# Tuning an antibody against a cupin protein

The target is a quercetin dioxygenase-like cupin family protein from Actinomycetes.

Target sequence: MRVTETPNAVMTTYASPTQGSQELSVWRVEMKATAQGPVHVVDSEQVWTGLSGHARISLGTEELELKAGEALVLPAGVERQVTATEDFTAVVSGYGHAKVSVPGEDTDRGTPPWIS

Starting antibody Fv: VH: EVQLLESGGGLVQPGGSLRLSCAASGFTSEFARESWVRQAPGKGLEWVSSIIFGSYFIYYADSVKGRFTISRDNSKNTLYLQMNSLRAEDTAVYYCARDNYEEPGDPNGLDVWGQGTTVTVSS VL: QAVLTQPASLSASPGASASLTCTLRSGISVGRYNIYWYQQKPGSPPQYLLRYYSDSYKQQGSGVPSRFSGSKDASANAGILLISGLQSEDEADYYCMIDYRSRYVFGGGTKLTVL

Modelled complex:
């Protein structure tokens, strides 16, 4: 398992292309209460499965909630931002070569190290 | 805190070559967009080239494409600009700059700049 | 047909506000881009001030006073840098920038004079 820390989360990679998969990556996200991730876009689908706690997810114009035992599909090409309203953990499944971009930039930022 | 230090500038003849270096102290994010930006005497800022650290995607301004090569040495945390076939219009202060970007999706622009190194191309 | 156009100069009095514009070329919508702003004093490298995409997606540079703020004027197709409570140290060159087609494109710069 590979661990990546960001200012807003701890990412634990369970499976990814650099670890032998062909297509998929699976990782755990841990966020402390009040942590707010960045606004971003992913060029492929992700499934977020809640393990513990609660998060609010802005997805386009919608506000969604994710808690333990629930799952959400985050479609490709839609802006998202995740905010932990409690200490929050989830497992995320997505494309192992996903490209991340931000609103207002024409250049993509590549594949996050916890996905690749 | 991140600090950038350029070196390698100097006086060179038209048609000559120089290699600029930009040594970084501190953390470099895999998503950082590291760039060279130049400024001719009395003129504005002109972007020259960028490289995305982790993906190694490389971009050039049309005015330098085919003559300049951007690269980096990860073991030395150092960005390079190899400048070949230099022309008088390449005379400028060359800045190394990058976003100090720590997560995908939260751009900071070019928020870290070096002090610059001067390139003079004249006969 | 510059991608970004800035007025060459602007003057304002101490304590007043200055509104610096960065106009995008026709066919390039200001609504699509982060507008990045930089300050440059003589003999120094540029310094990042802020970026503005929308009121919900913006960023102030580290240590940049809150009297510097960004906005957009959609009808003018322009990014705006507002400097309120002008001080003599705000006299500098100001550049806007966007990431357009994977190139950083700078405006020509505005020389702000505080008189």

The site is mostly loops. It includes target Glu5 to Asn8, Pro38 to His40, and much of the stretch from Val100 to Trp114, which mixes charged side chains with nonpolar ones.

HC and LC mark the antibody's heavy and light chains, each numbered sequentially. Every structure and outcome here reflects how a prediction model sees the interface, and none comes from an experiment.

## 1. LC D99Y

Tyrosine replaces LC Asp99 in CDR-L3 of the starting design, which has no reliable pose to read contacts from. The variant ranks worse and is dropped. Its pose is also uncertain, so contacts cannot explain why.

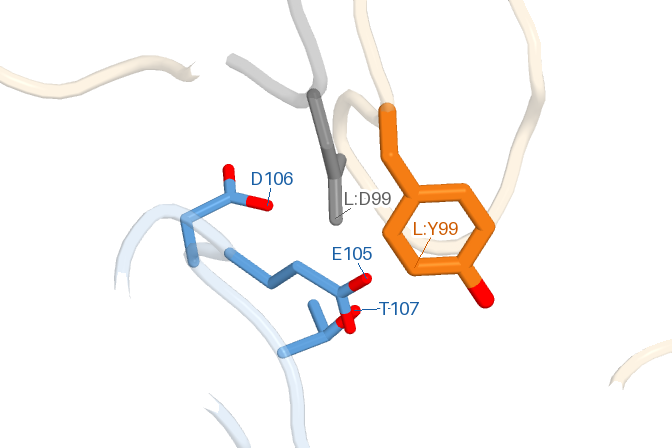
LC D99Y near target Glu105, Asp106 and Thr107, with the old side chain gray, the new one orange and target residues blue. The close-ups each come from a single predicted structure, whose polar contacts are dashed; only those that persist from model to model count as bonds in the text.

## 2. HC I58T, HC Y101F and LC R32K

These mutations alter CDR-H2, CDR-H3 and CDR-L1 of the starting design. Together they are predicted to boost binding, and the variant becomes the current lead.

A credible pose emerges, with HC Phe101 against target Pro38, Val102 and Arg109. LC Lys32 grazes target Gly104, and HC Thr58 makes no consistent contact. Phenylalanine plausibly suits its partly nonpolar surroundings, but no single mutation can take the credit.

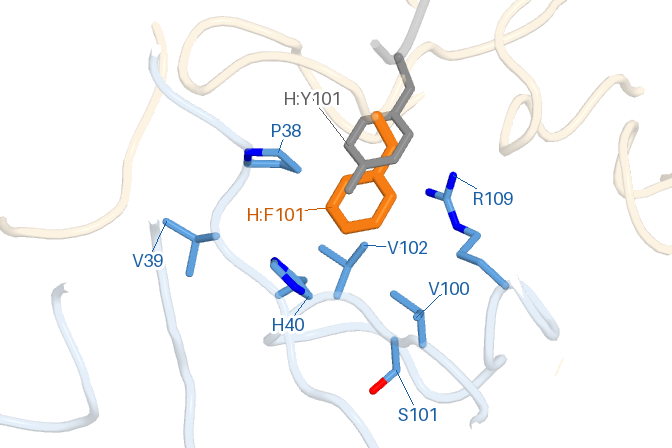
HC Y101F near target Pro38, Val102 and Arg109, with the old binder superimposed on the new pose.

## 3. HC I52E

HC Ile52 in CDR-H2, which rests against target Arg109, becomes glutamate. Predicted binding diminishes, and the pose turns uncertain. Although an acid could pair with arginine, this spot probably needs nonpolar packing more.

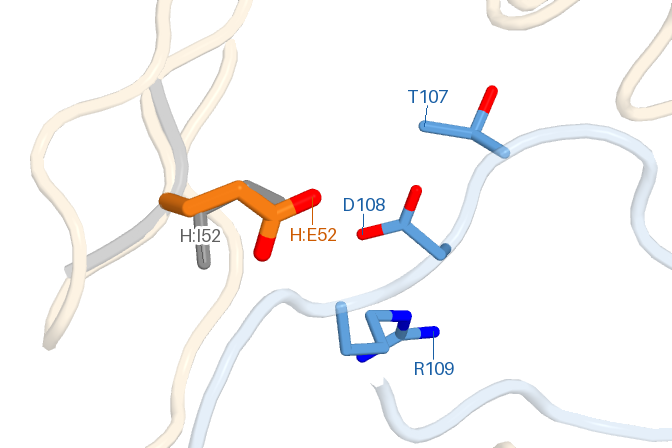
HC I52E near target Thr107, Asp108 and Arg109, with the variant overlaid on the earlier pose.

## 4. HC E102W

In CDR-H3, tryptophan replaces HC Glu102, which touches target Pro7. This variant ranks better and is carried forward. The indole reaches target Thr6, Pro38, His40 and Trp114, suggesting that a broad ring can bridge separate segments of the site.

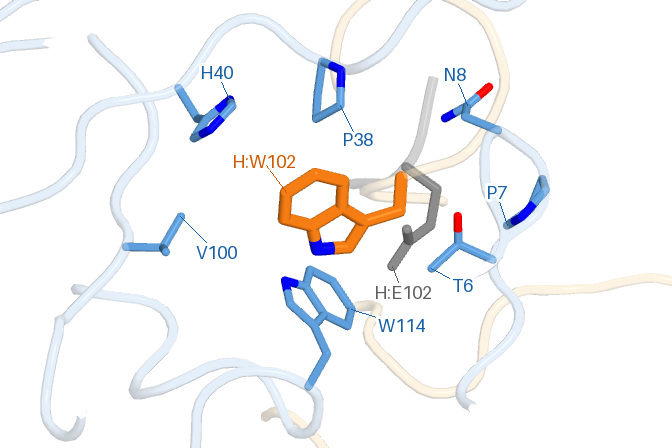
HC E102W among target Thr6, Pro7, Pro38, His40 and Trp114.

## 5. LC Y33F

LC Tyr33 in CDR-L1 lies against target Asp106 and hydrogen bonds to it. Removing its hydroxyl leaves the ranking about the same, so tyrosine stays. Phenylalanine preserves the packing without the bond, which therefore seems to add little.

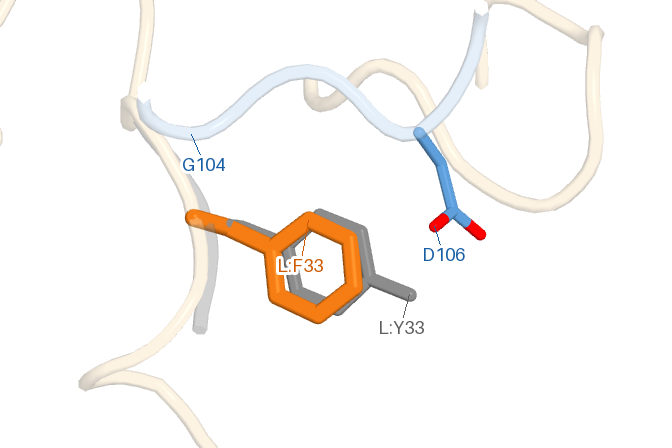
LC Y33F beside target Gly104 and Asp106.

## 6. HC S29Y

HC Ser29 in CDR-H1, which has no stable contact, becomes tyrosine. Predicted binding hardly changes, and the mutation is left behind. The ring meets target Glu5, Thr6 and Pro7, but losses may offset this: HC Phe31 leaves target Trp114, and HC Trp102 leaves target His40.

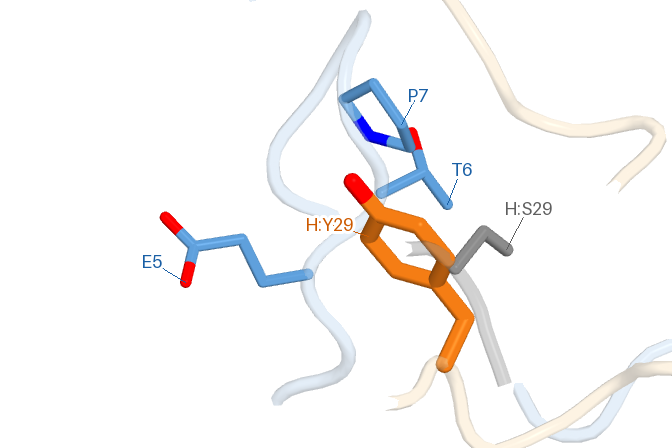
HC S29Y beside target Glu5, Thr6 and Pro7.

## 7. LC R103S

Serine replaces LC Arg103, a CDR-L3 residue that just brushes target Thr107. The result ranks better and takes over as the current lead.

Serine's contact is equally faint, so the benefit may be indirect. HC Phe101 trades target Pro38 for His40, and HC Asp99 no longer sits close to the negative charge of target Glu105.

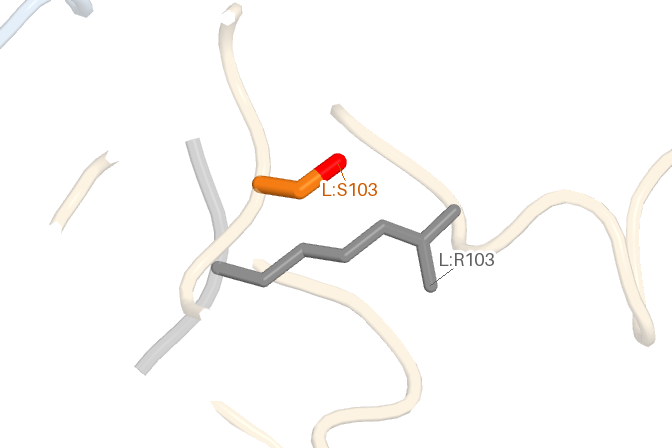
LC R103S, with no target residue near enough to draw.

## 8. HC F101M, LC Y53V and LC S102G

In the current lead, HC Phe101 contacts target His40, Ser101, Val102 and Arg109. LC Tyr53 covers target Gly104, while LC Ser102 skims target Asp106 and Thr107. Replacing all three is predicted to diminish binding sharply.

HC Met101 retains only target Arg109, LC Val53 scarcely reaches target Pro103, and LC Gly102 remains peripheral. Losing two aromatic surfaces is a likely cause, though the effects cannot be separated.

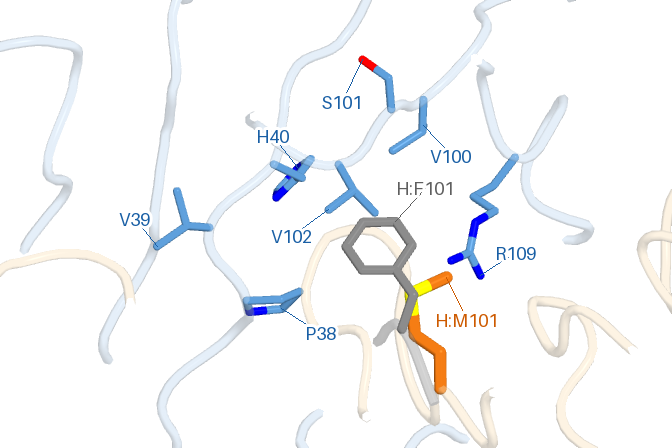
HC F101M near target His40, Ser101, Val102 and Arg109.

## 9. LC D99Q

LC Asp99 hydrogen bonds with target Asp106 and Thr107 but sits near another acid, target Glu105. With neutral glutamine here, the variant ranks about level and is not adopted.

The repulsion disappears and the side-chain bonds persist, but a backbone-to-backbone bond with target Asp106 is lost. These changes may cancel out.

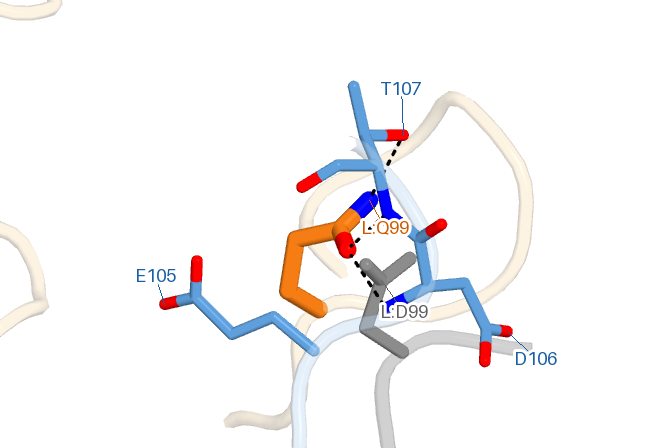
LC D99Q with target Glu105, Asp106 and Thr107.

## 10. HC D111S

HC Asp111 in CDR-H3 has no lasting contact with the target. Changing it to serine is predicted to boost binding, and the mutation is kept. Serine makes no steady contact either, and HC Asp99 again approaches target Glu105, so the contacts leave this gain unexplained.

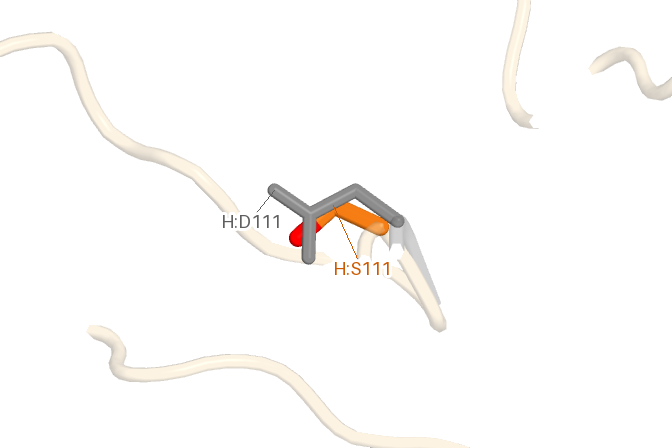
HC D111S, with no target residue within drawing range.

## 11. HC D99E, LC Y33F and LC D99E

Two acids lengthen: HC Asp99, which forms a salt bridge with target Arg109, and LC Asp99, which bonds to target Asp106 and Thr107. LC Tyr33 also loses the hydroxyl that bonds to target Asp106. The combination ranks far worse.

The salt bridge survives, but LC Glu99 lacks the backbone-to-backbone bond, and LC Phe33 makes only glancing contact. Since LC Y33F alone is neutral in an earlier lead, the longer acids or the combination probably fit poorly.

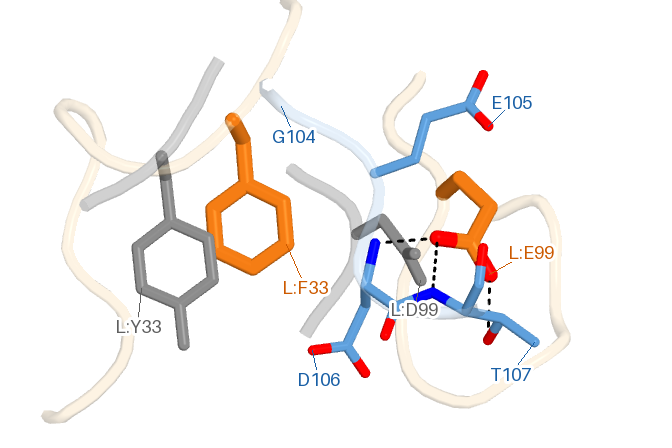
LC D99E and LC Y33F along target Gly104 to Thr107.

## 12. HC G54N

Asparagine replaces HC Gly54, a CDR-H2 residue without a regular target partner. The variant ranks worse and is set aside.

The new side chain only grazes target Pro113. Meanwhile HC Glu30 loses that proline, and HC Phe31 loses its packing with target Val100 and Arg109, suggesting that asparagine disturbs the neighboring CDR-H1.

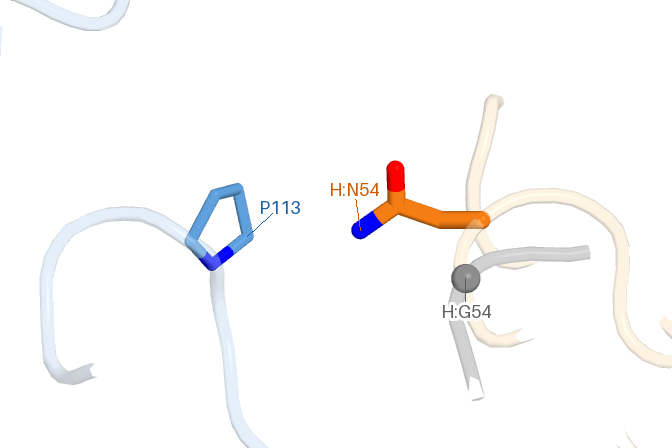
HC G54N beside target Pro113.

## 13. HC E30D, F31Y, G54N and F57T

HC Glu30 touches target Pro113, and HC Phe31 contacts target Val100, Arg109, Pro112 and Trp114. HC Gly54 and Phe57 have no steady partners. Mutating all four is predicted to boost binding, giving a new current lead.

HC Tyr31 hydrogen bonds to the backbone of target Arg109 and lies against target Arg109, Pro112, Pro113 and Trp114. HC Asn54 bonds to the backbone of target Thr111 and meets target Pro113. HC Asp30 and Thr57 make no consistent contact. Asparagine's value apparently depends on the accompanying mutations, since it ranks worse alone.

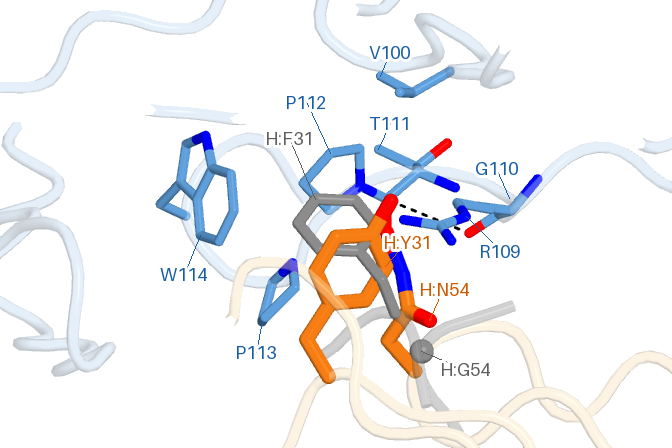
HC F31Y and G54N near target Arg109 to Trp114, with the old binder superimposed on the new pose.

## 14. HC N54I

Isoleucine replaces HC Asn54, whose amide bonds to the backbone of target Thr111. Predicted binding diminishes greatly. Isoleucine contacts target Pro112 and Pro113, but the amide's bond is gone, as is the one from the HC Tyr31 side chain to target Arg109. Extra packing seems a poor substitute.

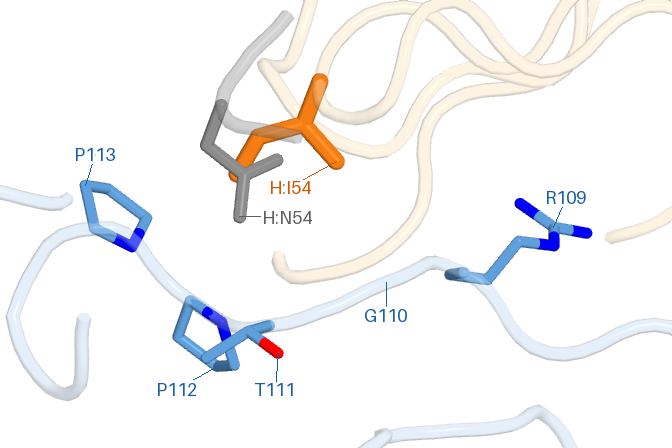
HC N54I along target Arg109 to Pro113.

## 15. HC N54M

The same HC Asn54, beside target Thr111 and Pro113, now becomes flexible, unbranched methionine. This too ranks far worse. Contact with target Pro113 remains, but the same two hydrogen bonds vanish, pointing to lost polar contacts more than to side-chain shape.

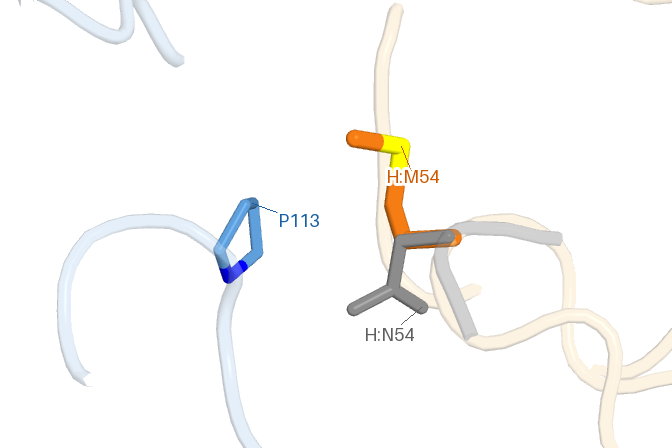
HC N54M beside target Pro113, with the old binder overlaid on the new pose.

## 16. LC Y33K, Y53T and R101L

LC Tyr33 bonds to target Asp106, as does the backbone of LC Arg101, while LC Tyr53 rests on target Gly104. The triple mutation is predicted to diminish binding substantially.

LC Lys33 gains a salt bridge to target Asp106 and LC Leu101 keeps the backbone bond, but LC Thr53 loses touch with the target. The new charge pair may not repay the lost aromatic packing, though no mutation is tested alone.

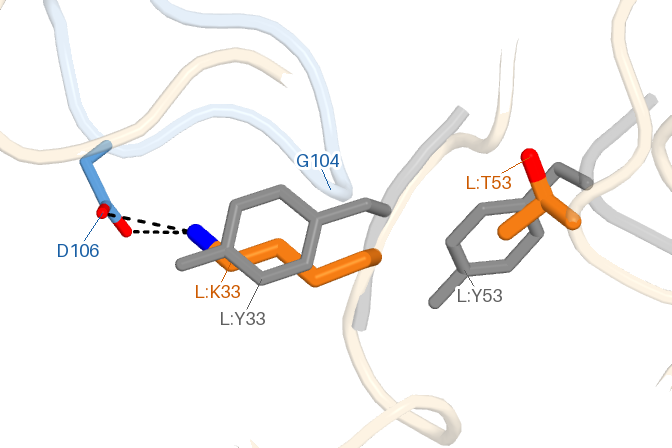
LC Y33K and Y53T near target Gly104 and Asp106.

## 17. LC Y36W, Y57R, D99R and Y100N

LC Tyr36 hydrogen bonds to target Glu105, and LC Tyr57 lies against target Val39 and Pro103. LC Asp99 engages target Glu105 to Thr107, while LC Tyr100 brushes target Asp106. With all four replaced, the variant ranks far worse and can no longer be placed reliably. Disrupting so many contacts together probably undermines the light chain's fit.

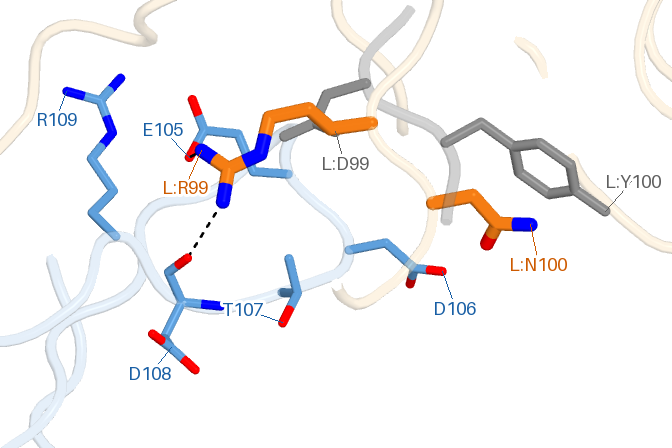
LC D99R and Y100N near target Glu105 to Arg109.

## What the predictions favor

The best design is variant 13, which ranks far better than the start and has a confidently predicted interface. It carries HC E30D, F31Y, G54N, F57T, I58T, Y101F, E102W and D111S, plus LC R32K and R103S.

Final sequence: VH: EVQLLESGGGLVQPGGSLRLSCAASGFTSDYARESWVRQAPGKGLEWVSSIIFNSYTTYYADSVKGRFTISRDNSKNTLYLQMNSLRAEDTAVYYCARDNFWEPGDPNGLSVWGQGTTVTVSS VL: QAVLTQPASLSASPGASASLTCTLRSGISVGKYNIYWYQQKPGSPPQYLLRYYSDSYKQQGSGVPSRFSGSKDASANAGILLISGLQSEDEADYYCMIDYRSSYVFGGGTKLTVL

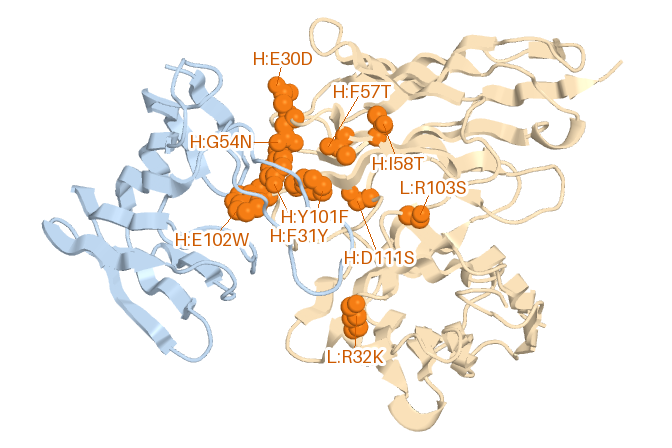
The final complex, with the target pale blue, the binder pale orange and side chains that differ from the start as orange spheres.

On the heavy chain, the predictions favor tryptophan at HC 102, spanning target Thr6, Pro38, His40 and Trp114. Target Arg109 takes nonpolar packing from HC Ile52 and Phe101, along with a salt bridge from HC Asp106. The target backbone at Arg109 and Thr111 suits hydrogen-bonding side chains, supplied together by HC Tyr31 and Asn54.

On the light chain, the favored design follows target Pro103 to Thr107, with hydrogen bonds from LC Asn34, Tyr36 and Asp99 and aromatic rings at LC 33, 53 and 57. Phenylalanine is tolerated at LC 33, as is glutamine at LC 99. Away from the main contacts, serine is preferred to the original charged residues at LC 103 and HC 111.

The predictions argue against glutamate at HC 52, nonpolar replacements for HC Asn54 and, at least in the starting design, tyrosine at LC 99. They also disfavor combinations that strip out contacting aromatic rings or lengthen the acids near target Glu105.